Shaping a minibinder against SsrA-binding protein

A phenylalanine on a strand of the target marked this site, with three side chains of the starting binder gathered around it. The target was bacterial SsrA-binding protein, which helps rescue stalled ribosomes, and the binder was a three-helix protein of 67 residues. All structures and binding outcomes described here came from a predictive model, and none was measured.

Target sequence: MVRLNMAHYAENRKARFDYEILEKYESGIELLGSEVKSVRGGQMSLEGAFVIVRGGECFLINANVPAYQPKNAPKDYDPLRNRKLLLTKKEIAELAGSEKNKSLTIVPISVYNKGRKIKVEIALVKGKKKRDKRETIKKRETDREIRREIKER

Starting binder: DDDDDDEDSKENIRIFAHFIKILEHGDAPPPDVRKLAAKSGLSPKWKRRMQKFIDWFEELDKKEAAQ

The two are predicted to dock like this:
């Protein structure tokens, strides 16, 4: 390794501008063999990617991994397919609990090599420019307060 | 036909993420995300992606129920 990209195969630079990082987690990722080659070649894009927790598992959504050799890729290969992230059960439970807070989101921060494995750093984040989200939440809370006061006291 | 516009992609990503949050948090009564996404400002490519995501999301729930 002597390339400028050795520390990170991909970065989500917009996340640092858009979000306040609250907690970080290191995850594994399930990739196809051809996807491993694309990622190590710096072909993975995290732009617009995010993470959801569902069914006791974590999934990386909307991350772009182009086929390494398109002629050898399955005909139905989807570069934006959902991919499972590998975390401990404790970490998944923590993220699931935090995800219930509507103001929090989970996003990928970077993809890098650790040993012989590809790792994805993900983060629990809060929006920095969340005036629209704040106003939406305030409207809901205001609506709830009005309903409570109209409804029997 | 909308796959070459970076600003269009940025807005599509924001709208896409918004609908996924609705799926995860659902209000009572739950909204019909398929119908809302079809009427949204998403490009046709991103509308197809949203429908595929909803299909996948529902299949994941079915697998959980079967376990």
């Amino acid at each position: 390794m002597v390339r400028l990209n050795m520390a990170h195969y991909a970065e989500n630079r917009k996340a640092r501008f858009d979000y306040e990082i609250l907690e970080k987690y290191e995850s594994g990722i399930e990739l196809l063999g051809s996807e491993v080659k694309s990622v190590r070649g710096g072909q993975m894009s995290l732009e617009g990617a995010f993470v959801i927790v569902r069914g006791g598992e974590c999934f990386l959504i909307n991350a772009n991994v182009p086929a390494y050799q398109p002629k050898n890729a399955p005909k139905d290969y989807d570069p934006l397919r959902n991919r499972k992230l590998l975390l401990t059960k404790k970490e998944i439970a923590e993220l699931a609990g935090s995800e219930k807070n509507k103001s929090l989101t989970i996003v990928p921060i970077s993809v890098y090599n650790k040993g012989r494995k590809i790792k994805v750093e993900i983060a629990l984040v809060k929006g920095k420019k969340k005036r629209d989200k704040r106003e939406t939440i305030k409207k809901r809370e205001t609506d709830r307060e009005i309903r409570r006061e109209i409804k029997e006291r | 036909d909308d796959d070459d516009d970076d600003e269009d992609s940025k807005e599509n990503i924001r709208i896409f993420a918004h609908f996924i949050k609705i799926l995860e948090h659902g209000d009572a009564p739950p909204p019909d995300v398929r119908k809302l996404a079809a009427k949204s400002g998403l490009s046709p490519k991103w509308k197809r992606r949203m429908q595929k995501f909803i299909d996948w999301f529902e299949e994941l729930d079915k697998k959980e129920a079967a376990q």

That phenylalanine was target F50, met by F16, A17 and I20 from the binder's first helix. The binder's third helix laid F53, W56, F57 and L60 across target I52, R54, F59 and I61. Each mutant carried substitutions in the current lead, meaning the best binder so far.

1. Together, I20W, K21Y and E64D were predicted to weaken binding. In the starting binder, I20 had rested on target F50, K21 had hydrogen-bonded to target T105 and the L104 backbone, and E64 had touched target G55. The mutant could not be placed reliably. Two bulky rings may have crowded the first helix off the target.

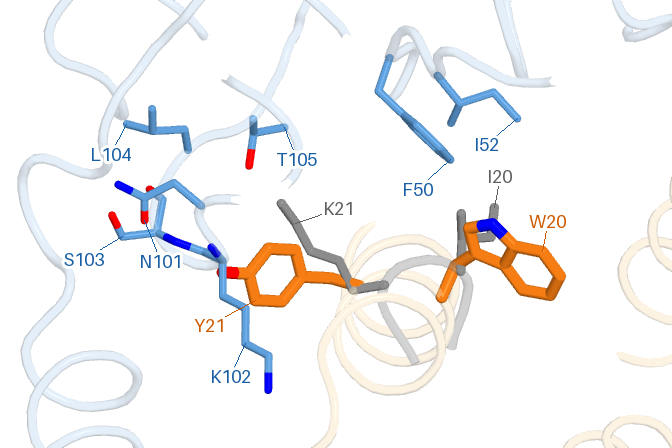
Binder I20W and K21Y overlaid on the earlier pose near target F50, L104 and T105, with old side chains gray, new ones orange and target residues blue. In every panel, a dashed line is a polar contact in that particular model; the discussion ignores those that don't recur across predictions.

2. The combination of R49L, W56F and E64D was expected to hurt. Binder W56 had spanned target I52, F59 and N82, while binder R49 had leaned on target L80. No dependable pose emerged. A smaller ring might have covered that patch less well, although its effect was not isolated.

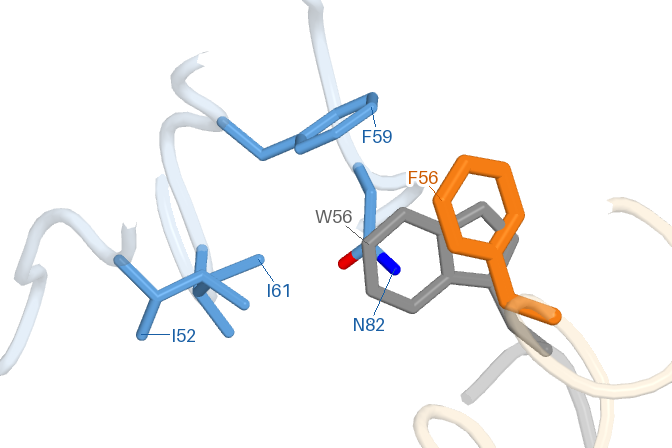
Binder W56F beside target I52, F59, I61 and N82.

3. D6E with R49N left predicted binding about the same. Binder E6 grazed target K14, and N49 only brushed target N62 and L80. The pose shifted, adding contacts that included a salt bridge from binder K52 to target D78, which may have offset the lost packing. The starting design remained the current lead.

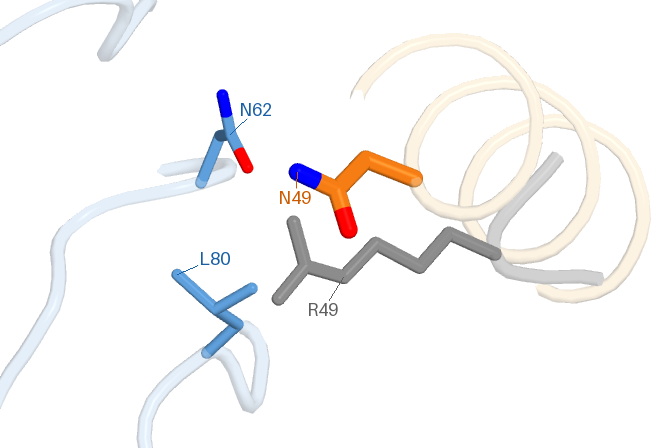
Binder R49N near target N62 and L80.

4. I20L and A38R were predicted to boost binding greatly. Binder L20 kept the contact with target F50, while position 38 made no lasting contact before or after. As the pose shifted, binder I13 reached target F50, W46 met target G48, and K52 paired with target D78. Leucine branches farther from the backbone than isoleucine and favors helices, so it may have seated the first helix better. This mutant became the current lead.

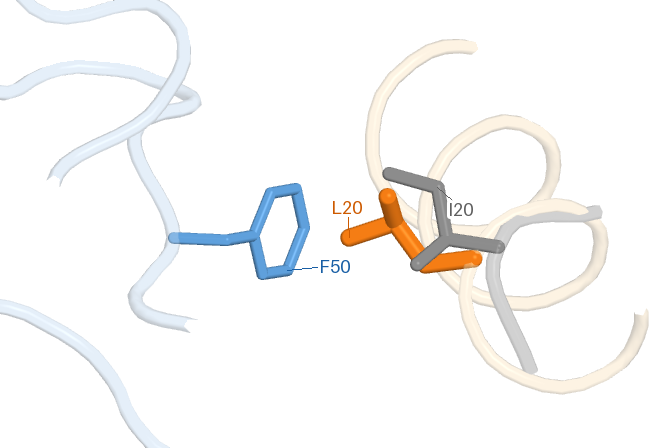
Binder I20L against target F50, with the old binder overlaid on the new pose.

5. A mutant bearing F16W, W56Y and E64Y was expected to hurt binding badly. Binder F16 had contacted target F50 and N62, W56 had covered target I52, F59, I61 and N82, and E64 had hydrogen-bonded to the target G55 backbone. Its placement became uncertain, suggesting that ring size and shape mattered beyond simply being aromatic.

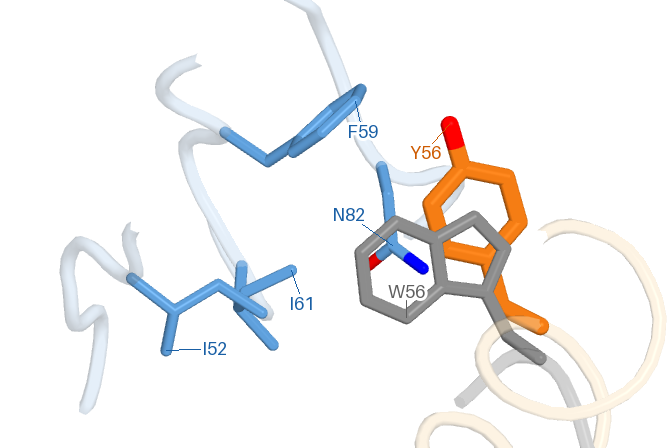
Binder W56Y among target I52, F59, I61 and N82.

6. Pairing K10S with D32R was predicted to strengthen binding. Binder position 10 traded a salt bridge with target D18 for a hydrogen bond to target K14, and binder D27 gained a salt bridge with target K102. Position 32 had no steady partner either way. A small neutral side chain may have suited the nearby target lysines better than another positive charge. Both substitutions were carried forward.

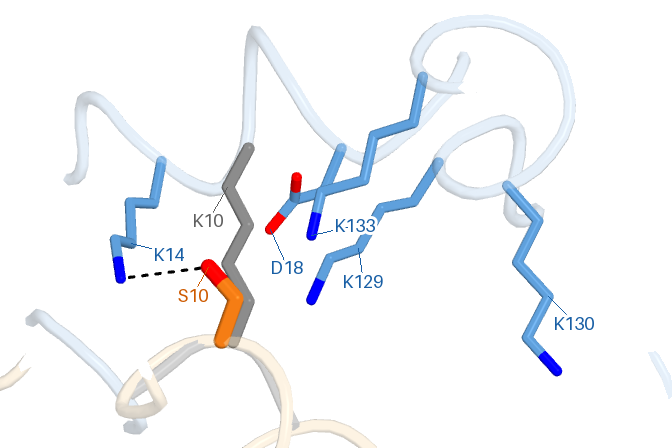
Binder K10S near target K14, D18, K129, K130 and K133.

7. R14E, R49V and F53A were predicted to diminish binding sharply. Binder R14 had sat near the like charge of target K130, so reversing it could have been useful, but no reliable pose was found. Alanine removed the binder F53 ring that had rested on target I52 and I61, a plausible cost, and valine shortened the side chain facing target L80.

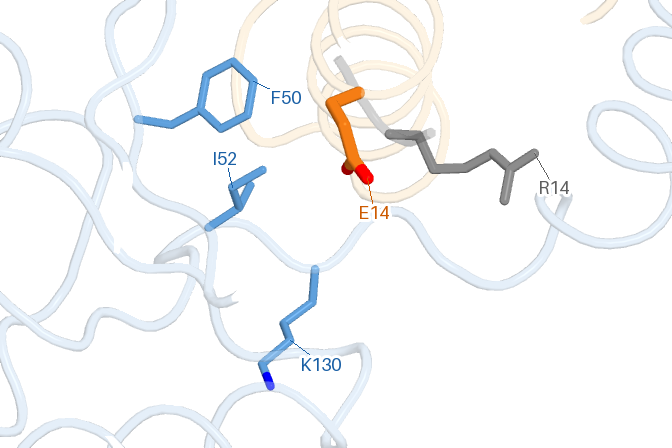
Binder R14E with target K130, F50 and I52.

8. With D2L, E24W and F57W, binding was expected to change little. Binder W24 shed a repulsion with target E99 and packed against target I52, V53, E99 and I106. Binder W57 kept the old contacts with target I52 and R54, and position 2 stayed uninvolved. Polar contacts appeared elsewhere, but binder L60 lost target F59, perhaps cancelling the gains. The current lead was kept.

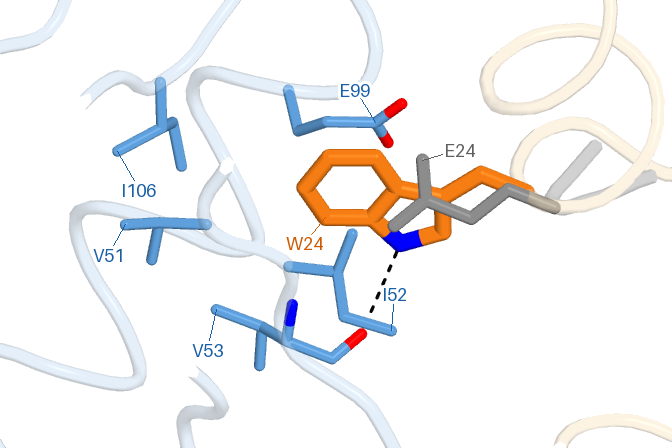
Binder E24W near target I52, V53, E99 and I106, with the old binder overlaid on the new pose.

9. S10N plus I13R was predicted to weaken binding substantially. Binder N10 lost the hydrogen bond to target K14, and F57 slipped off target I52. Binder R13 still lay against target G48 and F50 and added a salt bridge with target D18. The contacts did not fully explain so large a drop, though holding a charge in a nonpolar spot may have contributed.

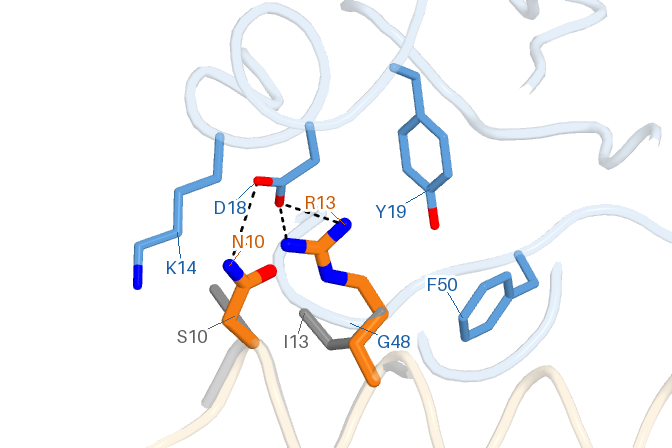
Binder I13R and S10N near target K14, D18, G48 and F50, with the old binder overlaid on the new pose.

10. Introducing F16T and L60M was expected to hurt severely. Binder F16 had bridged target F50, I61 and N62, and L60 had lain on target R54 and F59. The mutant gave no trustworthy pose. Threonine, small and polar, seemed a more disruptive replacement than methionine, but the two were not tested apart.

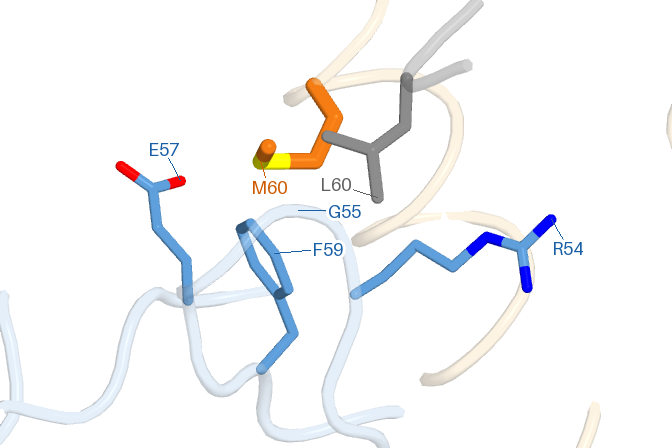
Binder L60M overlaid on the earlier pose near target R54, G55 and F59.

11. S9L, D27E and Q51L made no appreciable difference to predicted binding. Binder L9 settled against target E47, E27 preserved the salt bridge with target K102, and position 51 remained out of contact. New contacts with target D143, E149 and I150 brought no net benefit, so the substitutions were not retained.

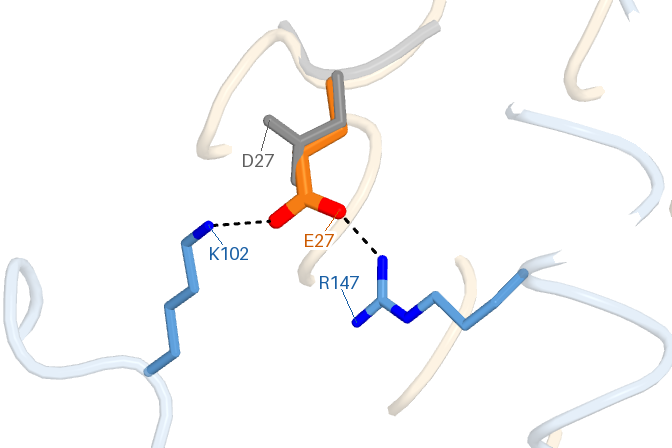
Binder D27E with target K102 and R147, with the old binder overlaid on the new pose.

12. The set I13W, W46T and K52Y was predicted to diminish binding greatly. Binder I13 had touched target G48 and F50, W46 had also covered that glycine, and K52 had paired with target D78. With no convincing pose, the cause stayed open: crowding at binder position 13, lost packing at 46 or the missing charge at 52.

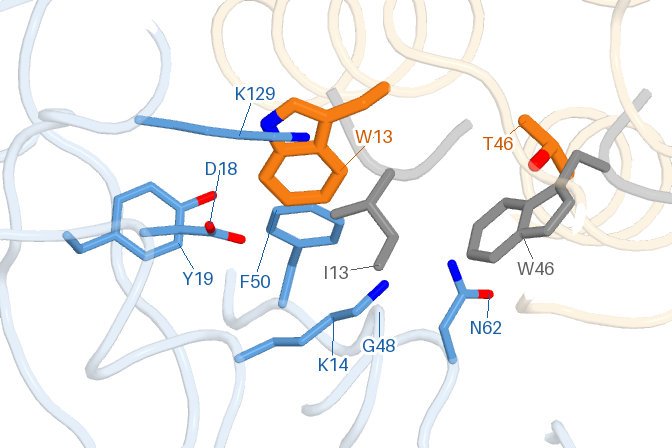
Binder I13W and W46T overlaid on the earlier pose near target Y19, G48 and F50.

13. L20W alongside D61Y was expected to hurt considerably. Binder L20 had fitted against target F50 and I52, and D61 had formed a salt bridge with target R54. As in the first mutant, tryptophan at position 20 came with an unresolved pose. That suggested limited room, although other substitutions accompanied it both times.

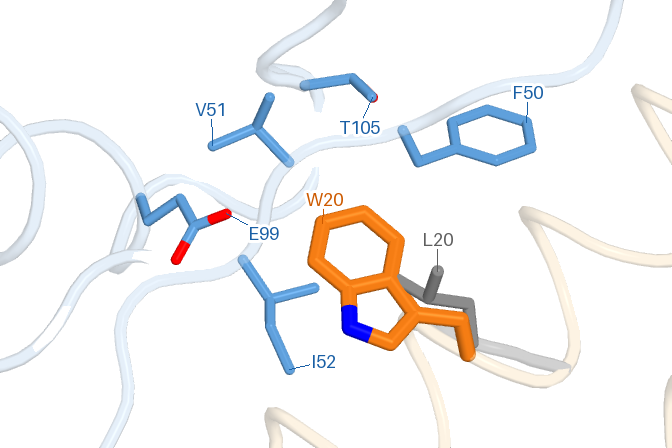
Binder L20W overlaid on the earlier pose near target F50, I52 and T105.

14. F53W and E64Y were predicted to weaken binding markedly. The binder adopted a different pose, in which W53 kept target I61 but exchanged target I52 for N62. Binder Y64 lay against target R54 and G55 and hydrogen-bonded to the R54 backbone. The larger rings may have pulled the third helix out of its earlier fit.

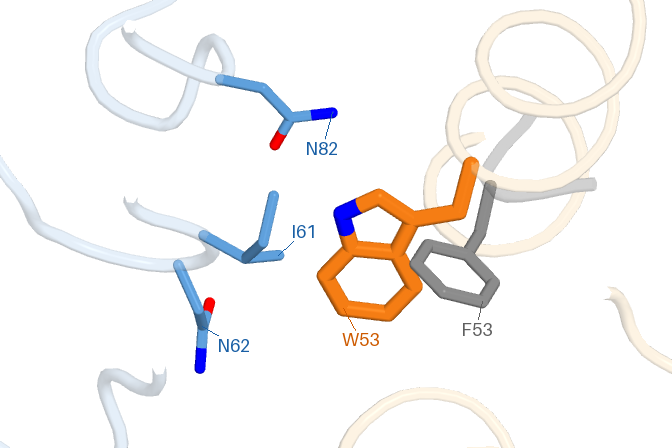
Binder F53W near target I61, N62 and N82, with the old binder overlaid on the new pose.

15. Combining H18R, L36M and D61L was expected to help. Binder positions 18 and 36 had lacked steady contacts. Now R18 formed a salt bridge with target D143, despite nearby target K139, and M36 nestled among target E145, I146, E149 and I150. Binder I15, F19 and I22 also engaged this target helix. The broader interface probably outweighed the salt bridge to target R54 that D61L gave up. This mutant became the current lead.

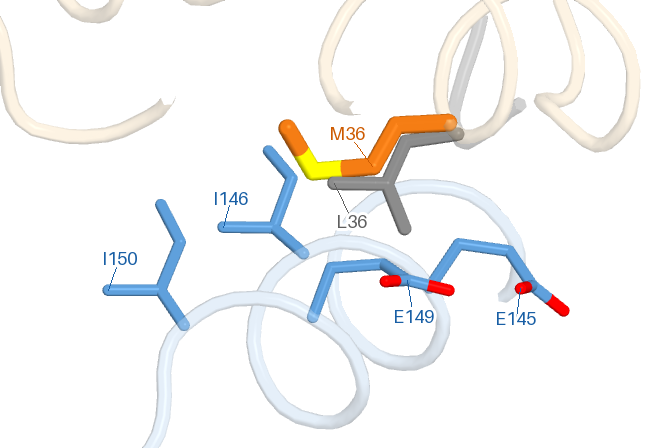
Binder L36M among target E145, I146, E149 and I150, with the old binder overlaid on the new pose.

16. S9E, R18Y and L60G were predicted to diminish binding steeply. Binder E9 lost the hydrogen bonds to target K14 and E47. Binder Y18 leaned on target K139 without the salt bridge to target D143, and G60 lost target F59 and scarcely reached target R54. Packing on target K138, E145 and E149 also fell away, so the damage appeared spread across the interface.

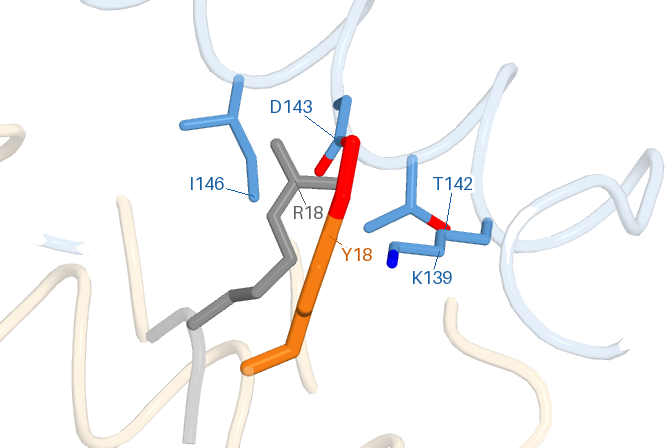
Binder R18Y near target K139, T142, D143 and I146.

The best design was mutant 15, carrying K10S, H18R, I20L, D32R, L36M, A38R and D61L. It had a confidently modelled interface and was predicted to bind far better than the starting design.

Final binder: DDDDDDEDSSENIRIFARFLKILEHGDAPPPRVRKMARKSGLSPKWKRRMQKFIDWFEELLKKEAAQ

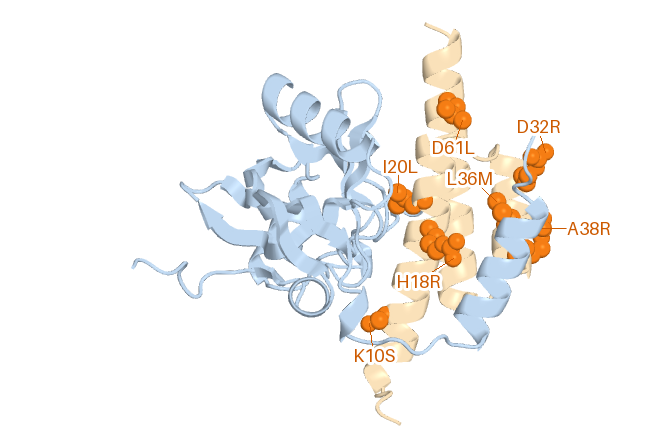
The final complex, with the target pale blue, the binder pale orange and side chains that differ from the start as orange spheres.

The predictions favored a closely fitted nonpolar face over target F50, I52, F59 and I61. On the binder, that meant medium aliphatic side chains at 13, 20 and 60, phenylalanines at 16 and 53, and tryptophan at 56. They also favored a second patch on the target helix around T142 and I146, supplied by binder I15, F19, I22 and a flexible methionine at 36, with arginine at 18 facing target D143. At the rim, the favored binder had small hydrogen-bonding residues at 9 and 10, an acid at 27 for target K102, and lysine at 52 for target D78.

The predictions disfavored mutants that put tryptophan at binder positions 13, 16, 20 or 53, added a charge at 13, or shrank the side chains at 16, 53, 56 or 60. Because substitutions always came in groups, these preferences remained inferences, but together they pointed to preserving the fit around target F50 while extending onto the target helix.